# Mutating a nanobody against Fretibacterium Cas2

The target, CRISPR-associated endoribonuclease Cas2 from Fretibacterium: MPGIVHVLAYDIHDDRRRRRMAKLMEGRATRVQESVFETCQTKKQVMELIRDSLPFLNPSEGDSLRAYRVCADCMRHFQTVGGERIDWESALILH

The starting binder, a 125-residue nanobody (VHH): EVQLVESGGGLVQPGGSLRLSCAASGFTISDAVMAWFRQAPGKEREGVSGIDIGSGTTYYADSVKGRFTISSDNAKNTVYLQMNSLRPEDTAVYYCARAWVYVEGELYTFLFAYWGKGTLVTVSS

A model of the two together, with the target as the first chain:
Amino acid sequence: MPGIVHVLAYDIHDDRRRRRMAKLMEGRATRVQESVFETCQTKKQVMELIRDSLPFLNPSEGDSLRAYRVCADCMRHFQTVGGERIDWESALILH
Amino acid sequence: EVQLVESGGGLVQPGGSLRLSCAASGFTISDAVMAWFRQAPGKEREGVSGIDIGSGTTYYADSVKGRFTISSDNAKNTVYLQMNSLRPEDTAVYYCARAWVYVEGELYTFLFAYWGKGTLVTVSS
């Protein structure tokens, strides 16, 4: 099934909660920076990932998570300095 | 302590306008994601409009697009909702909220951690 590309970024202030979030994200997405992941999943699957991440966030300590959707047309225009661009076009073709 | 205080609600005739204000304290809004929700009697609370203040990106529910405008004033630590061309179906309690989880294009209640107590808007002849 074709997915939708999202960039997921979090800011977690406690080391234990941050490690738990990283473990969750490593199982469901691809790390691109220390606390930034990319994923190609259905909208439902991305929302489920976000719901599963909530126990590792503490809003009273200022923890947060951001999910940015990347339109299919916009994916061809990703730019990086350092690191490797993920080939989301190939991922979208794979079923 | 994070607090959000809404004001500006009231009774207005169809076609009229109101401007809602959400004064924030306990945090600086300049990098926050803020939103307005509303809840009509007997209905679920629904997202109306949102703003990522740091980037200036805004979102509007289809039912209010073109009629409502969300904005902020960082100096006053305040978020606004300008509501024009009001209709009876806009009658609701309007809530200001701050996100702890931002999902682009989505205003689900579970994404928001801090809520005001609401301000009532009644659109009636």

The site combines a target strand, Ser64 to Arg69, with a largely helical surface where nonpolar Met47, Ile50, Leu54, Leu57 and Pro59 lie alongside positively charged Lys43 and Arg51. The binder's CDR3 loop pairs with the strand through backbone hydrogen bonds and covers the helical surface, while CDR2 reaches target Arg66.

Numbering is sequential along each chain and follows no antibody scheme. All structures and binding effects here come from prediction, not measurement. Each round mutates the binder and compares it with the reference, the best design so far.

## Round 1: Asp52 to Asn

Problem. Does Asp52 to Asn disrupt the binder's association with the target?

Solution. Yes, association is predicted to suffer. Asp52, in CDR2, forms a salt bridge with target Arg66. Asparagine has a similar shape but no charge, so losing that attraction is a likely cause, although the variant cannot be placed reliably on the target. Asp52 stays.

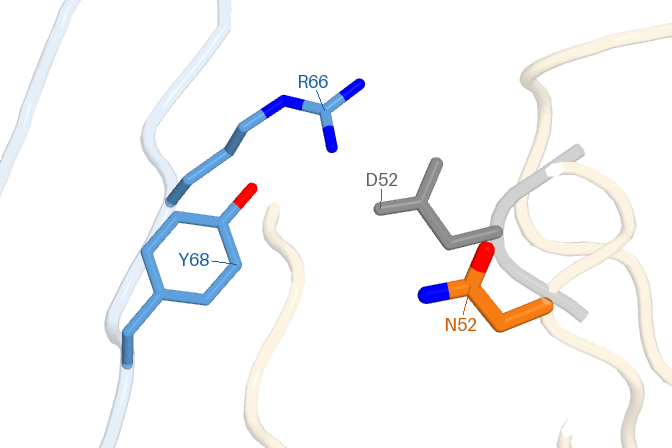
Asp52 to Asn, with the old side chain in gray, the new one in orange, and target Arg66 and Tyr68 in blue. Throughout, dashed lines are the polar contacts of just the one model drawn; the discussion ignores those that don't recur across predictions.

## Round 2: Ala113 to Pro

Problem. Would Ala113 to Pro be considered an affinity-maturing change?

Solution. No, it erodes predicted affinity. Ala113, late in CDR3, rests against target Pro59. Proline restricts the backbone and may distort the loop, but the modelled complex is too uncertain to confirm this. The starting design remains the reference.

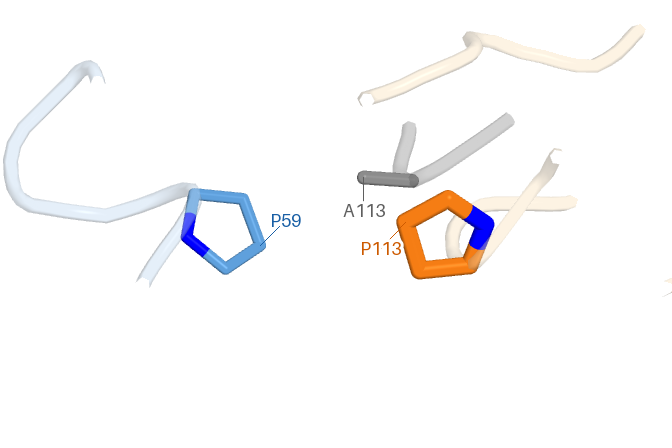
Ala113 to Pro, beside target Pro59.

## Round 3: Trp100 to Tyr

Problem. Should Trp100 to Tyr be included in affinity maturation?

Solution. Yes; it is predicted to boost binding greatly. Either ring at this CDR3 position lies against target Leu54, Leu57 and Pro59, and the backbone hydrogen bond to target Leu65 persists. The contacts therefore do not explain the gain, though the smaller ring may fit this nonpolar patch more comfortably. Tyr100 enters the reference.

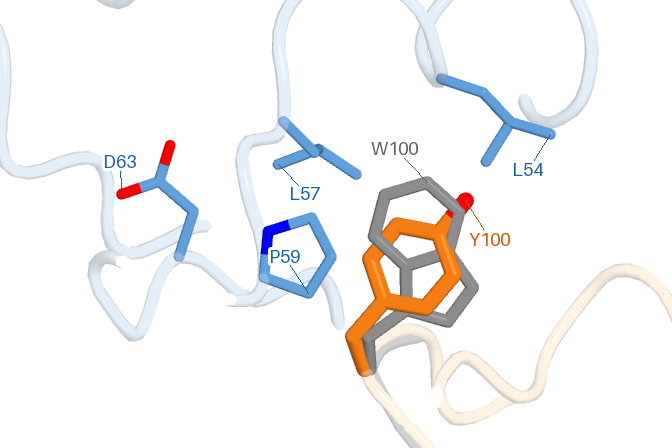
Trp100 to Tyr, among target Leu54, Leu57, Pro59 and Asp63.

## Round 4: Tyr102 to His

Problem. Rate Tyr102 to His: helps, hurts, or neutral?

Solution. It hurts, according to the prediction. Tyr102, in CDR3, bonds to the backbone of target Leu65 and Ala67 while leaning on target Arg66 and Tyr68. Histidine keeps the strand pairing but loses the packing, probably because its smaller, more polar ring covers less surface. Tyr102 stays.

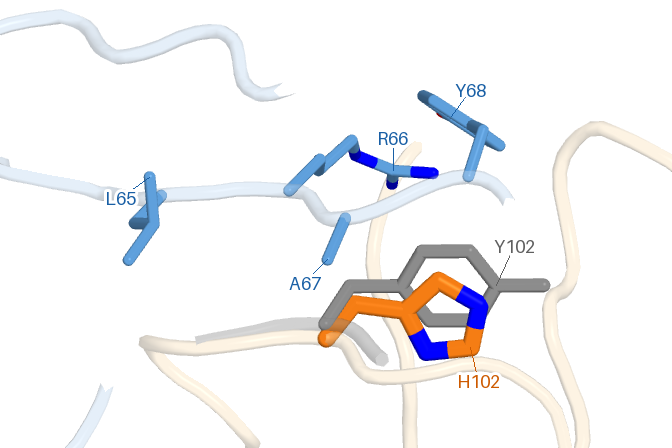
Tyr102 to His, along target Leu65, Arg66, Ala67 and Tyr68.

## Round 5: Phe110 to Glu

Problem. How does Phe110 to Glu change affinity for the target?

Solution. It probably raises it, by the computed result. Phe110, in CDR3, sits against target Met47, Arg51 and Leu54. Glutamate gives up Met47, still touches Arg51 and Leu54, and adds a salt bridge to Arg51. Pairing with that charge appears to be worth more than the aromatic surface. Glu110 joins the reference.

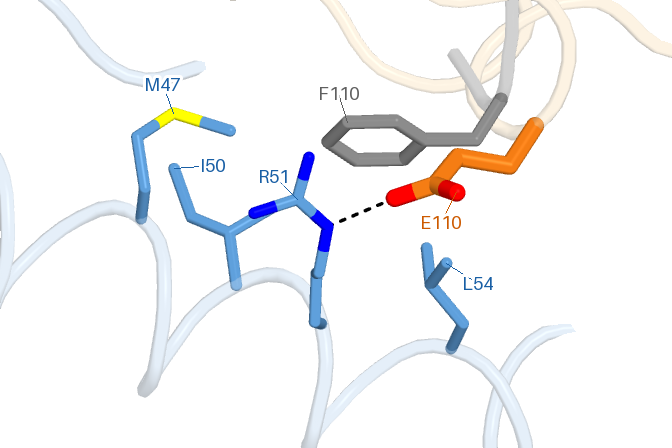
Phe110 to Glu, facing target Met47, Ile50, Arg51 and Leu54.

## Round 6: Asp31 to Thr, Tyr108 to Leu, Leu111 to Gly, Phe112 to Tyr

Problem. Tell me whether these four mutations together affect how the binder binds the target.

Solution. They seem to: predicted binding improves. In CDR3, Leu108 keeps the tyrosine's contact with target Met47 and also reaches Arg51. Gly111 drops a glancing contact with target Ile50 and Leu54, and position 112 has no lasting partner before or after. In CDR1, Thr31 only grazes target Arg66, where Asp31 makes a backbone hydrogen bond.

Elsewhere, binder Glu104 regains its starting hydrogen bonds to target Ala67 and Arg69, while binder Val103 and Glu110 lose packing against target Met47 and Arg51, respectively. No single mutation can be credited, and all four pass into the reference.

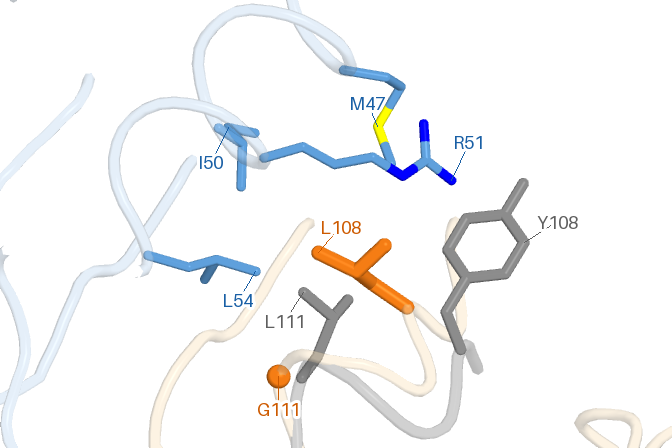
Tyr108 to Leu and Leu111 to Gly, with target Met47, Ile50, Arg51 and Leu54.

## Round 7: Tyr100 to Leu

Problem. Does Tyr100 to Leu disrupt association with the target?

Solution. Yes, predicted association is severely disrupted. Leucine retains the tyrosine's current contacts with target Leu57, Pro59 and the Leu65 backbone. Binder Glu110 loses target Leu54, while binder Tyr114 settles against Pro59. These shifts hardly explain so large a loss; perhaps a flat ring fills the site better than a branched chain. Tyr100 stays.

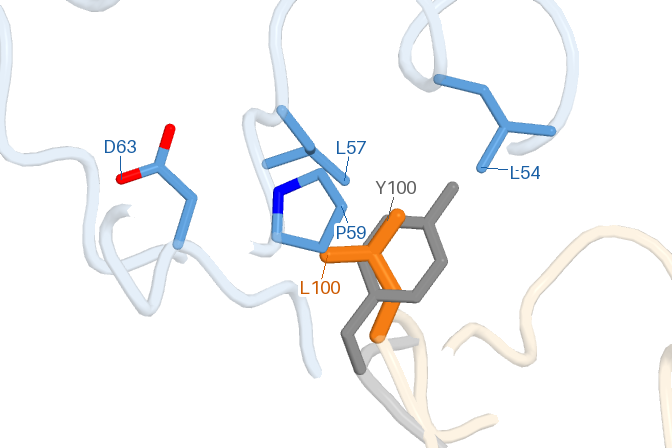
Tyr100 to Leu, among target Leu54, Leu57, Pro59 and Asp63.

## Round 8: Tyr114 to Leu

Problem. Would Tyr114 to Leu count as an affinity-maturing change?

Solution. No, predicted affinity stays about flat. Tyr114, at the end of CDR3, hydrogen-bonds to the backbone of target Pro59. Leucine finds no consistent partner, and binder Glu110 loses its contact with target Leu54, suggesting that neither interaction contributes much. The reference keeps Tyr114.

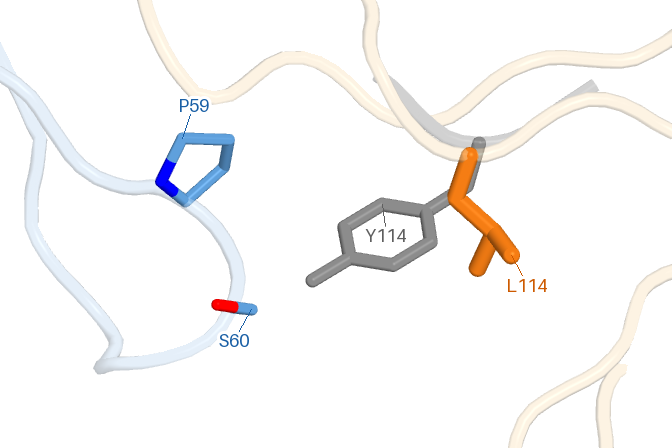
Tyr114 to Leu, near target Pro59 and Ser60.

## Round 9: Thr31 to Ser

Problem. Should Thr31 to Ser be included in affinity maturation?

Solution. It is optional; modelled binding seems unaffected. Both small hydroxyl-bearing residues merely brush target Arg66, so threonine's extra methyl group probably does little at this edge of the interface. The reference keeps Thr31.

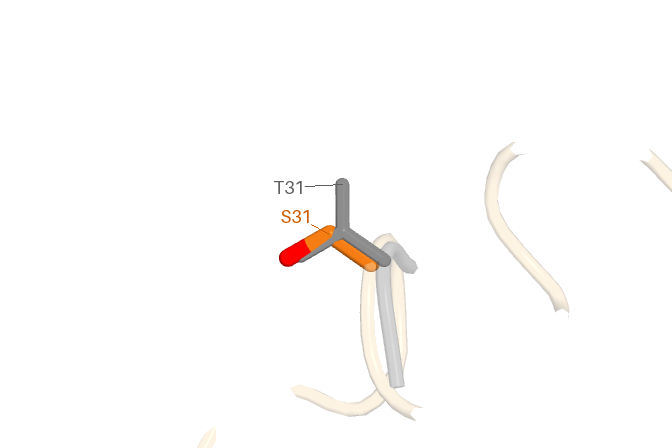
Thr31 to Ser, with no target residue near enough to be drawn.

## Round 10: Glu110 to Met

Problem. Rate Glu110 to Met: helps, hurts, or neutral?

Solution. It hurts predicted binding badly. Methionine lies against target Arg51 and Leu54 but cannot form glutamate's salt bridge to Arg51. Binder Glu106 also loses packing against target Lys43 and Met47. Nonpolar contact seems a poor substitute for the charge pair, and Glu110 stays.

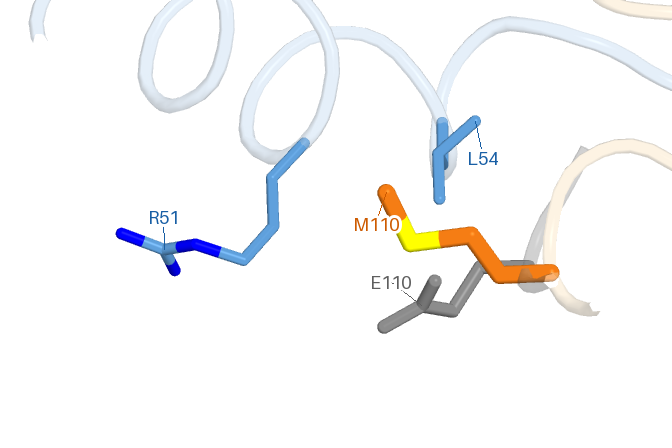
Glu110 to Met, facing target Arg51 and Leu54.

## Round 11: Thr31 to Asp, Tyr100 to His, Leu108 to Asp, Gly111 to Leu

Problem. How do these four mutations change affinity for the target?

Solution. They are predicted to lower it sharply. Asp31 recovers its backbone hydrogen bond to target Arg66, His100 keeps the tyrosine's contacts, and Leu111 skims target Ile50. Asp108 trades packing against target Met47 and Arg51 for a salt bridge to Arg51, while binder Glu104 loses its hydrogen bonds to target Ala67 and Arg69.

Reduced nonpolar cover and frayed strand pairing could outweigh the new charge pair, but the causes cannot be separated. The reference is unchanged.

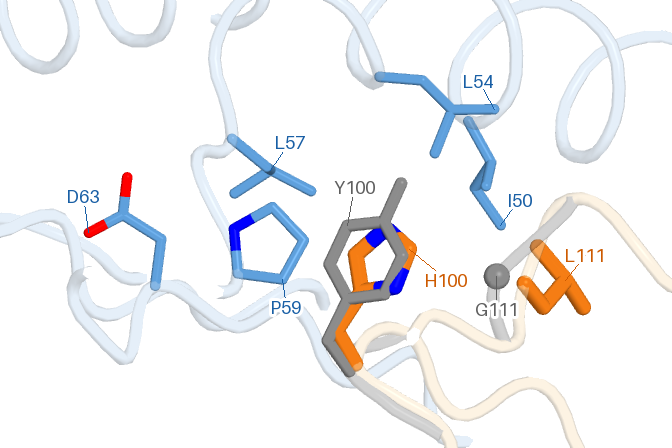
Tyr100 to His and Gly111 to Leu, with target Ile50, Leu54, Leu57, Pro59 and Asp63.

## Round 12: Tyr100 to Ser

Problem. Tell me whether Tyr100 to Ser affects binding.

Solution. It seems to: computed binding weakens greatly. Serine keeps the backbone bond to target Leu65 and still meets Pro59, but no longer reaches Leu57. Since leucine reaches Leu57 and also fares badly, tyrosine's particular shape or chemistry probably matters beyond simple contact. Tyr100 stays.

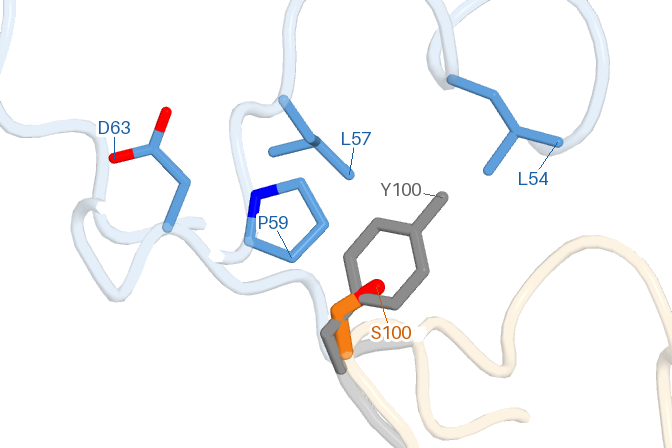
Tyr100 to Ser, among target Leu54, Leu57, Pro59 and Asp63.

## Round 13: Glu110 to Tyr

Problem. Does Glu110 to Tyr disrupt association with the target?

Solution. Yes, association is expected to weaken. Tyrosine maintains contact with target Leu54 but forfeits the salt bridge to Arg51. Phenylalanine, methionine and tyrosine all trail glutamate, which points to negative charge as the useful feature here. Glu110 stays.

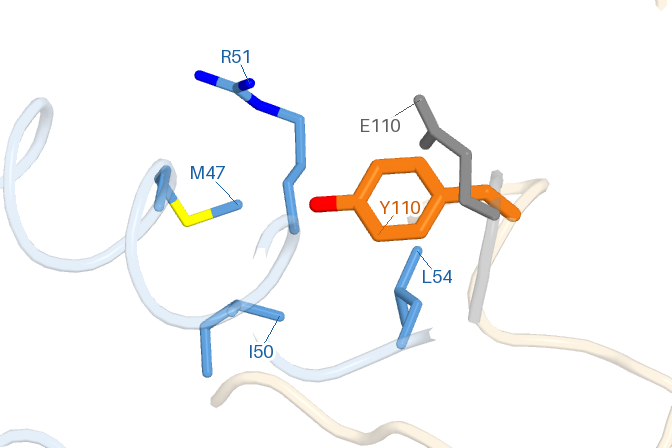
Glu110 to Tyr, facing target Met47, Ile50, Arg51 and Leu54.

## Round 14: Val33 to Trp, Tyr100 to Ile, Leu108 to Phe, Ala113 to Ile

Problem. Would this combination be considered affinity-maturing?

Solution. No, it erodes modelled affinity. In CDR1, Trp33 presses on target Ser64 and Arg66, where valine scarcely reaches Arg66. Phe108 adds target Ile50 and Leu54 to leucine's partners, and Ile100 and Ile113 preserve their predecessors' contacts. Nearby packing shifts, with binder Glu106 losing some against target Lys43 and binder Glu110 moving from target Leu54 to Arg51.

Broader contact evidently need not help. Removing Tyr100 is a plausible cost, though it is not isolated here. None of these mutations is kept.

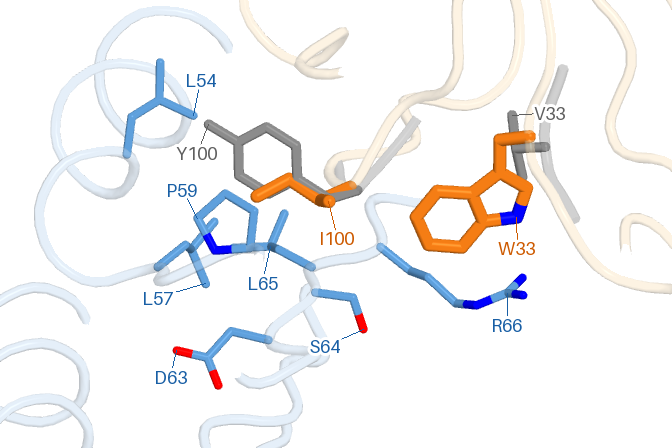
Tyr100 to Ile and Val33 to Trp, with target residues including Leu57, Pro59, Ser64 and Arg66.

## Round 15: Tyr100 to Val, Glu104 to Leu, Leu108 to Trp, Tyr114 to Arg

Problem. Should these four CDR3 mutations be included in affinity maturation?

Solution. No; they are predicted to undermine binding severely. Val100 retains the tyrosine's contacts. Leu104 keeps the backbone bond to target Ala67 but exchanges a hydrogen bond to Arg69 for contact with Tyr68. Trp108 adds target Ile50, and Arg114 hydrogen-bonds to target Ser60 in place of Pro59.

Binder Glu106 also loses packing against target Lys43 and Met47. That shift and the missing Tyr100 ring may both contribute. The reference stands.

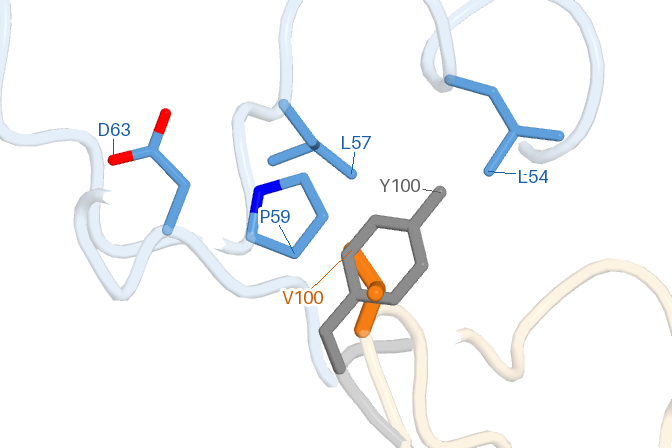
Tyr100 to Val, among target Leu54, Leu57, Pro59 and Asp63.

## Round 16: Val101 to Phe, Glu104 to Trp, Glu106 to Met, Tyr114 to Thr

Problem. Rate this set of CDR3 mutations: helps, hurts, or neutral?

Solution. It hurts, with a large predicted loss. In the reference, Val101 touches target Leu65, Glu104 bonds to target Ala67 and Arg69, Glu106 forms a salt bridge with target Lys43, and Tyr114 bonds to target Pro59. No trustworthy arrangement emerges for the variant, so its contacts are unknown. Crowding along the strand and loss of negative charge are both possible causes. The reference stands.

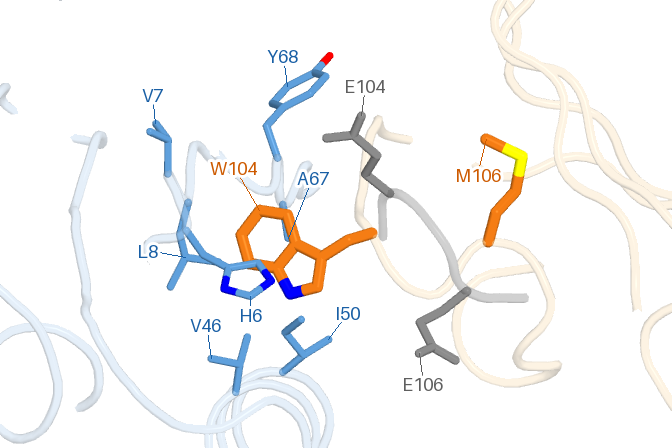
Glu104 to Trp and Glu106 to Met, overlaid on the reference's pose, with target residues including Val46, Ile50, Ala67 and Tyr68.

## Round 17: Val33 to Tyr, Tyr100 to His, Glu104 to Tyr, Leu108 to Trp

Problem. How does this combination change affinity for the target?

Solution. It is expected to lower it greatly. Tyr33 loses valine's faint contact with target Arg66, while His100 keeps the contacts of Tyr100. Tyr104 gains target Tyr68 but loses the hydrogen bond to Arg69, and Trp108 extends to target Ile50. Binder Glu106 and Glu110 slip off target Met47 and Leu54, respectively.

As in round 15, positions 100, 104 and 108 change together, so blame cannot be assigned. Nothing is carried forward.

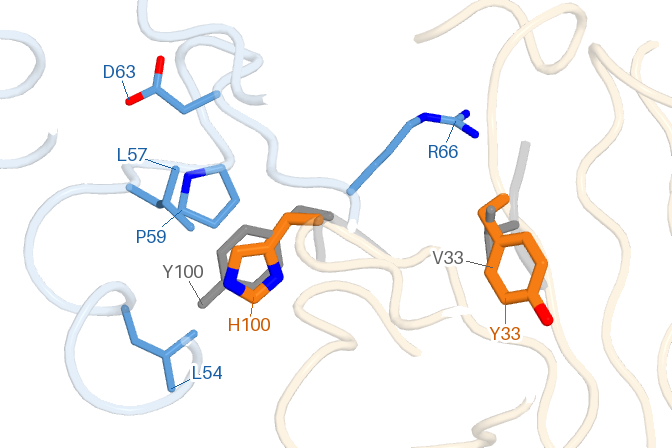
Tyr100 to His and Val33 to Tyr, with target Leu54, Leu57, Pro59, Asp63 and Arg66.

## Round 18: Glu106 to Trp

Problem. Tell me whether Glu106 to Trp affects binding.

Solution. It seems to: predicted binding weakens drastically. Glu106 lies against target Lys43 and Met47 and pairs with the lysine's charge. Tryptophan removes the charge and adds bulk. Either could be responsible, since the variant's placement is too uncertain to inspect. Glu106 stays.

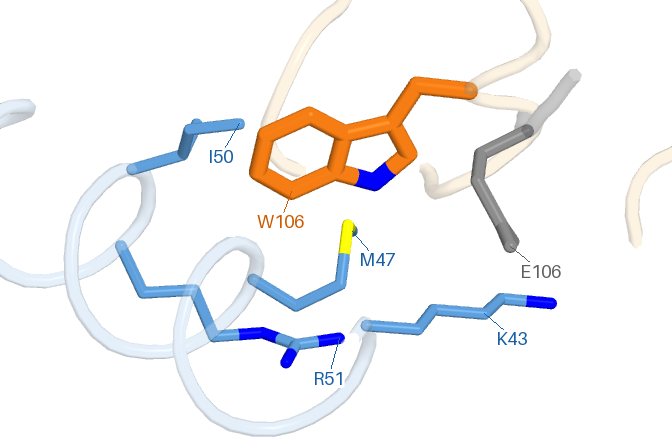
Glu106 to Trp, overlaid on the reference's pose, with target Lys43, Met47, Ile50 and Arg51.

## Round 19: Leu108 to Ile

Problem. Does Leu108 to Ile disrupt association with the target?

Solution. Yes, modelled association is impaired. Leucine nestles against target Met47 and Arg51, whereas isoleucine only grazes those residues and Ile50. The two side chains are isomers, so branching closer to the backbone probably spoils the fit to the helix. Leu108 stays.

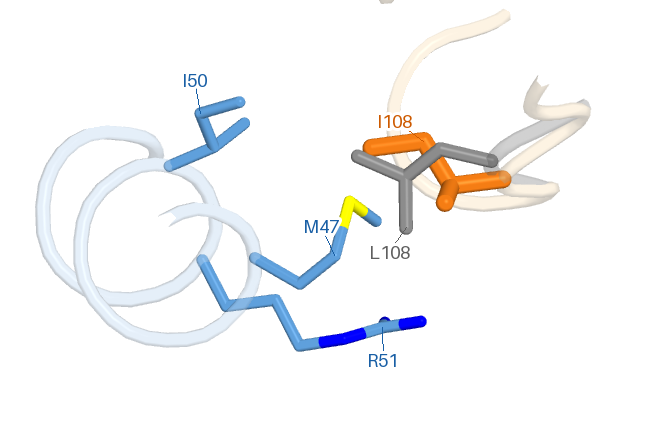
Leu108 to Ile, facing target Met47, Ile50 and Arg51.

## The resulting design

The best design overall is the reference from round 6: EVQLVESGGGLVQPGGSLRLSCAASGFTISTAVMAWFRQAPGKEREGVSGIDIGSGTTYYADSVKGRFTISSDNAKNTVYLQMNSLRPEDTAVYYCARAYVYVEGELLTEGYAYWGKGTLVTVSS

It carries Asp31 to Thr, Trp100 to Tyr, Tyr108 to Leu, Phe110 to Glu, Leu111 to Gly and Phe112 to Tyr. It is predicted to bind far better than the starting nanobody, and its interface is modelled with confidence.

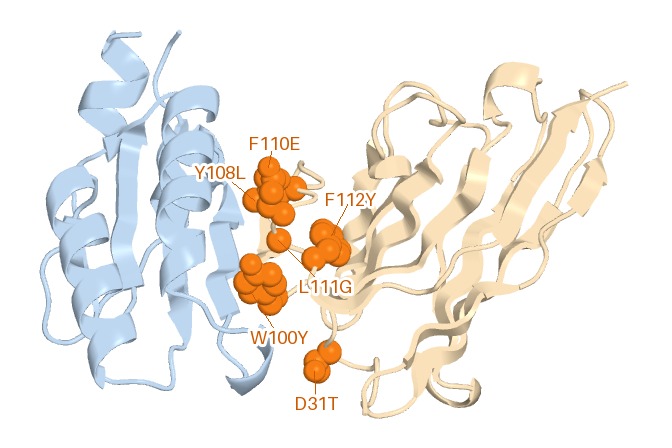
The whole final complex, with the target in pale blue, the binder in pale orange, and side chains that differ from the start as orange spheres.

## What this target wants from a binder

The predictions favor a CDR3 that pairs with target Leu65 and Ala67 through the backbone of binder positions 100, 102 and 104, with valines at 101 and 103 supplying nonpolar contact. They prefer tyrosine at 100, against target Leu57 and Pro59, and at 102, against target Arg66 and Tyr68. At binder position 108, leucine suits target Met47 and Arg51 better than isoleucine does.

They also favor acidic side chains opposite the site's positive charges: binder Asp52 with target Arg66, binder Glu106 with target Lys43, and binder Glu110 with target Arg51. Binder positions 31 and 114 look more tolerant, at least of serine and leucine, respectively.

The predictions argue against replacing those acids with neutral residues, exchanging Tyr100 for tryptophan or a smaller side chain, and putting histidine at 102 or proline at 113. Adding several bulky residues at once is also disfavored, even when they touch more of the target.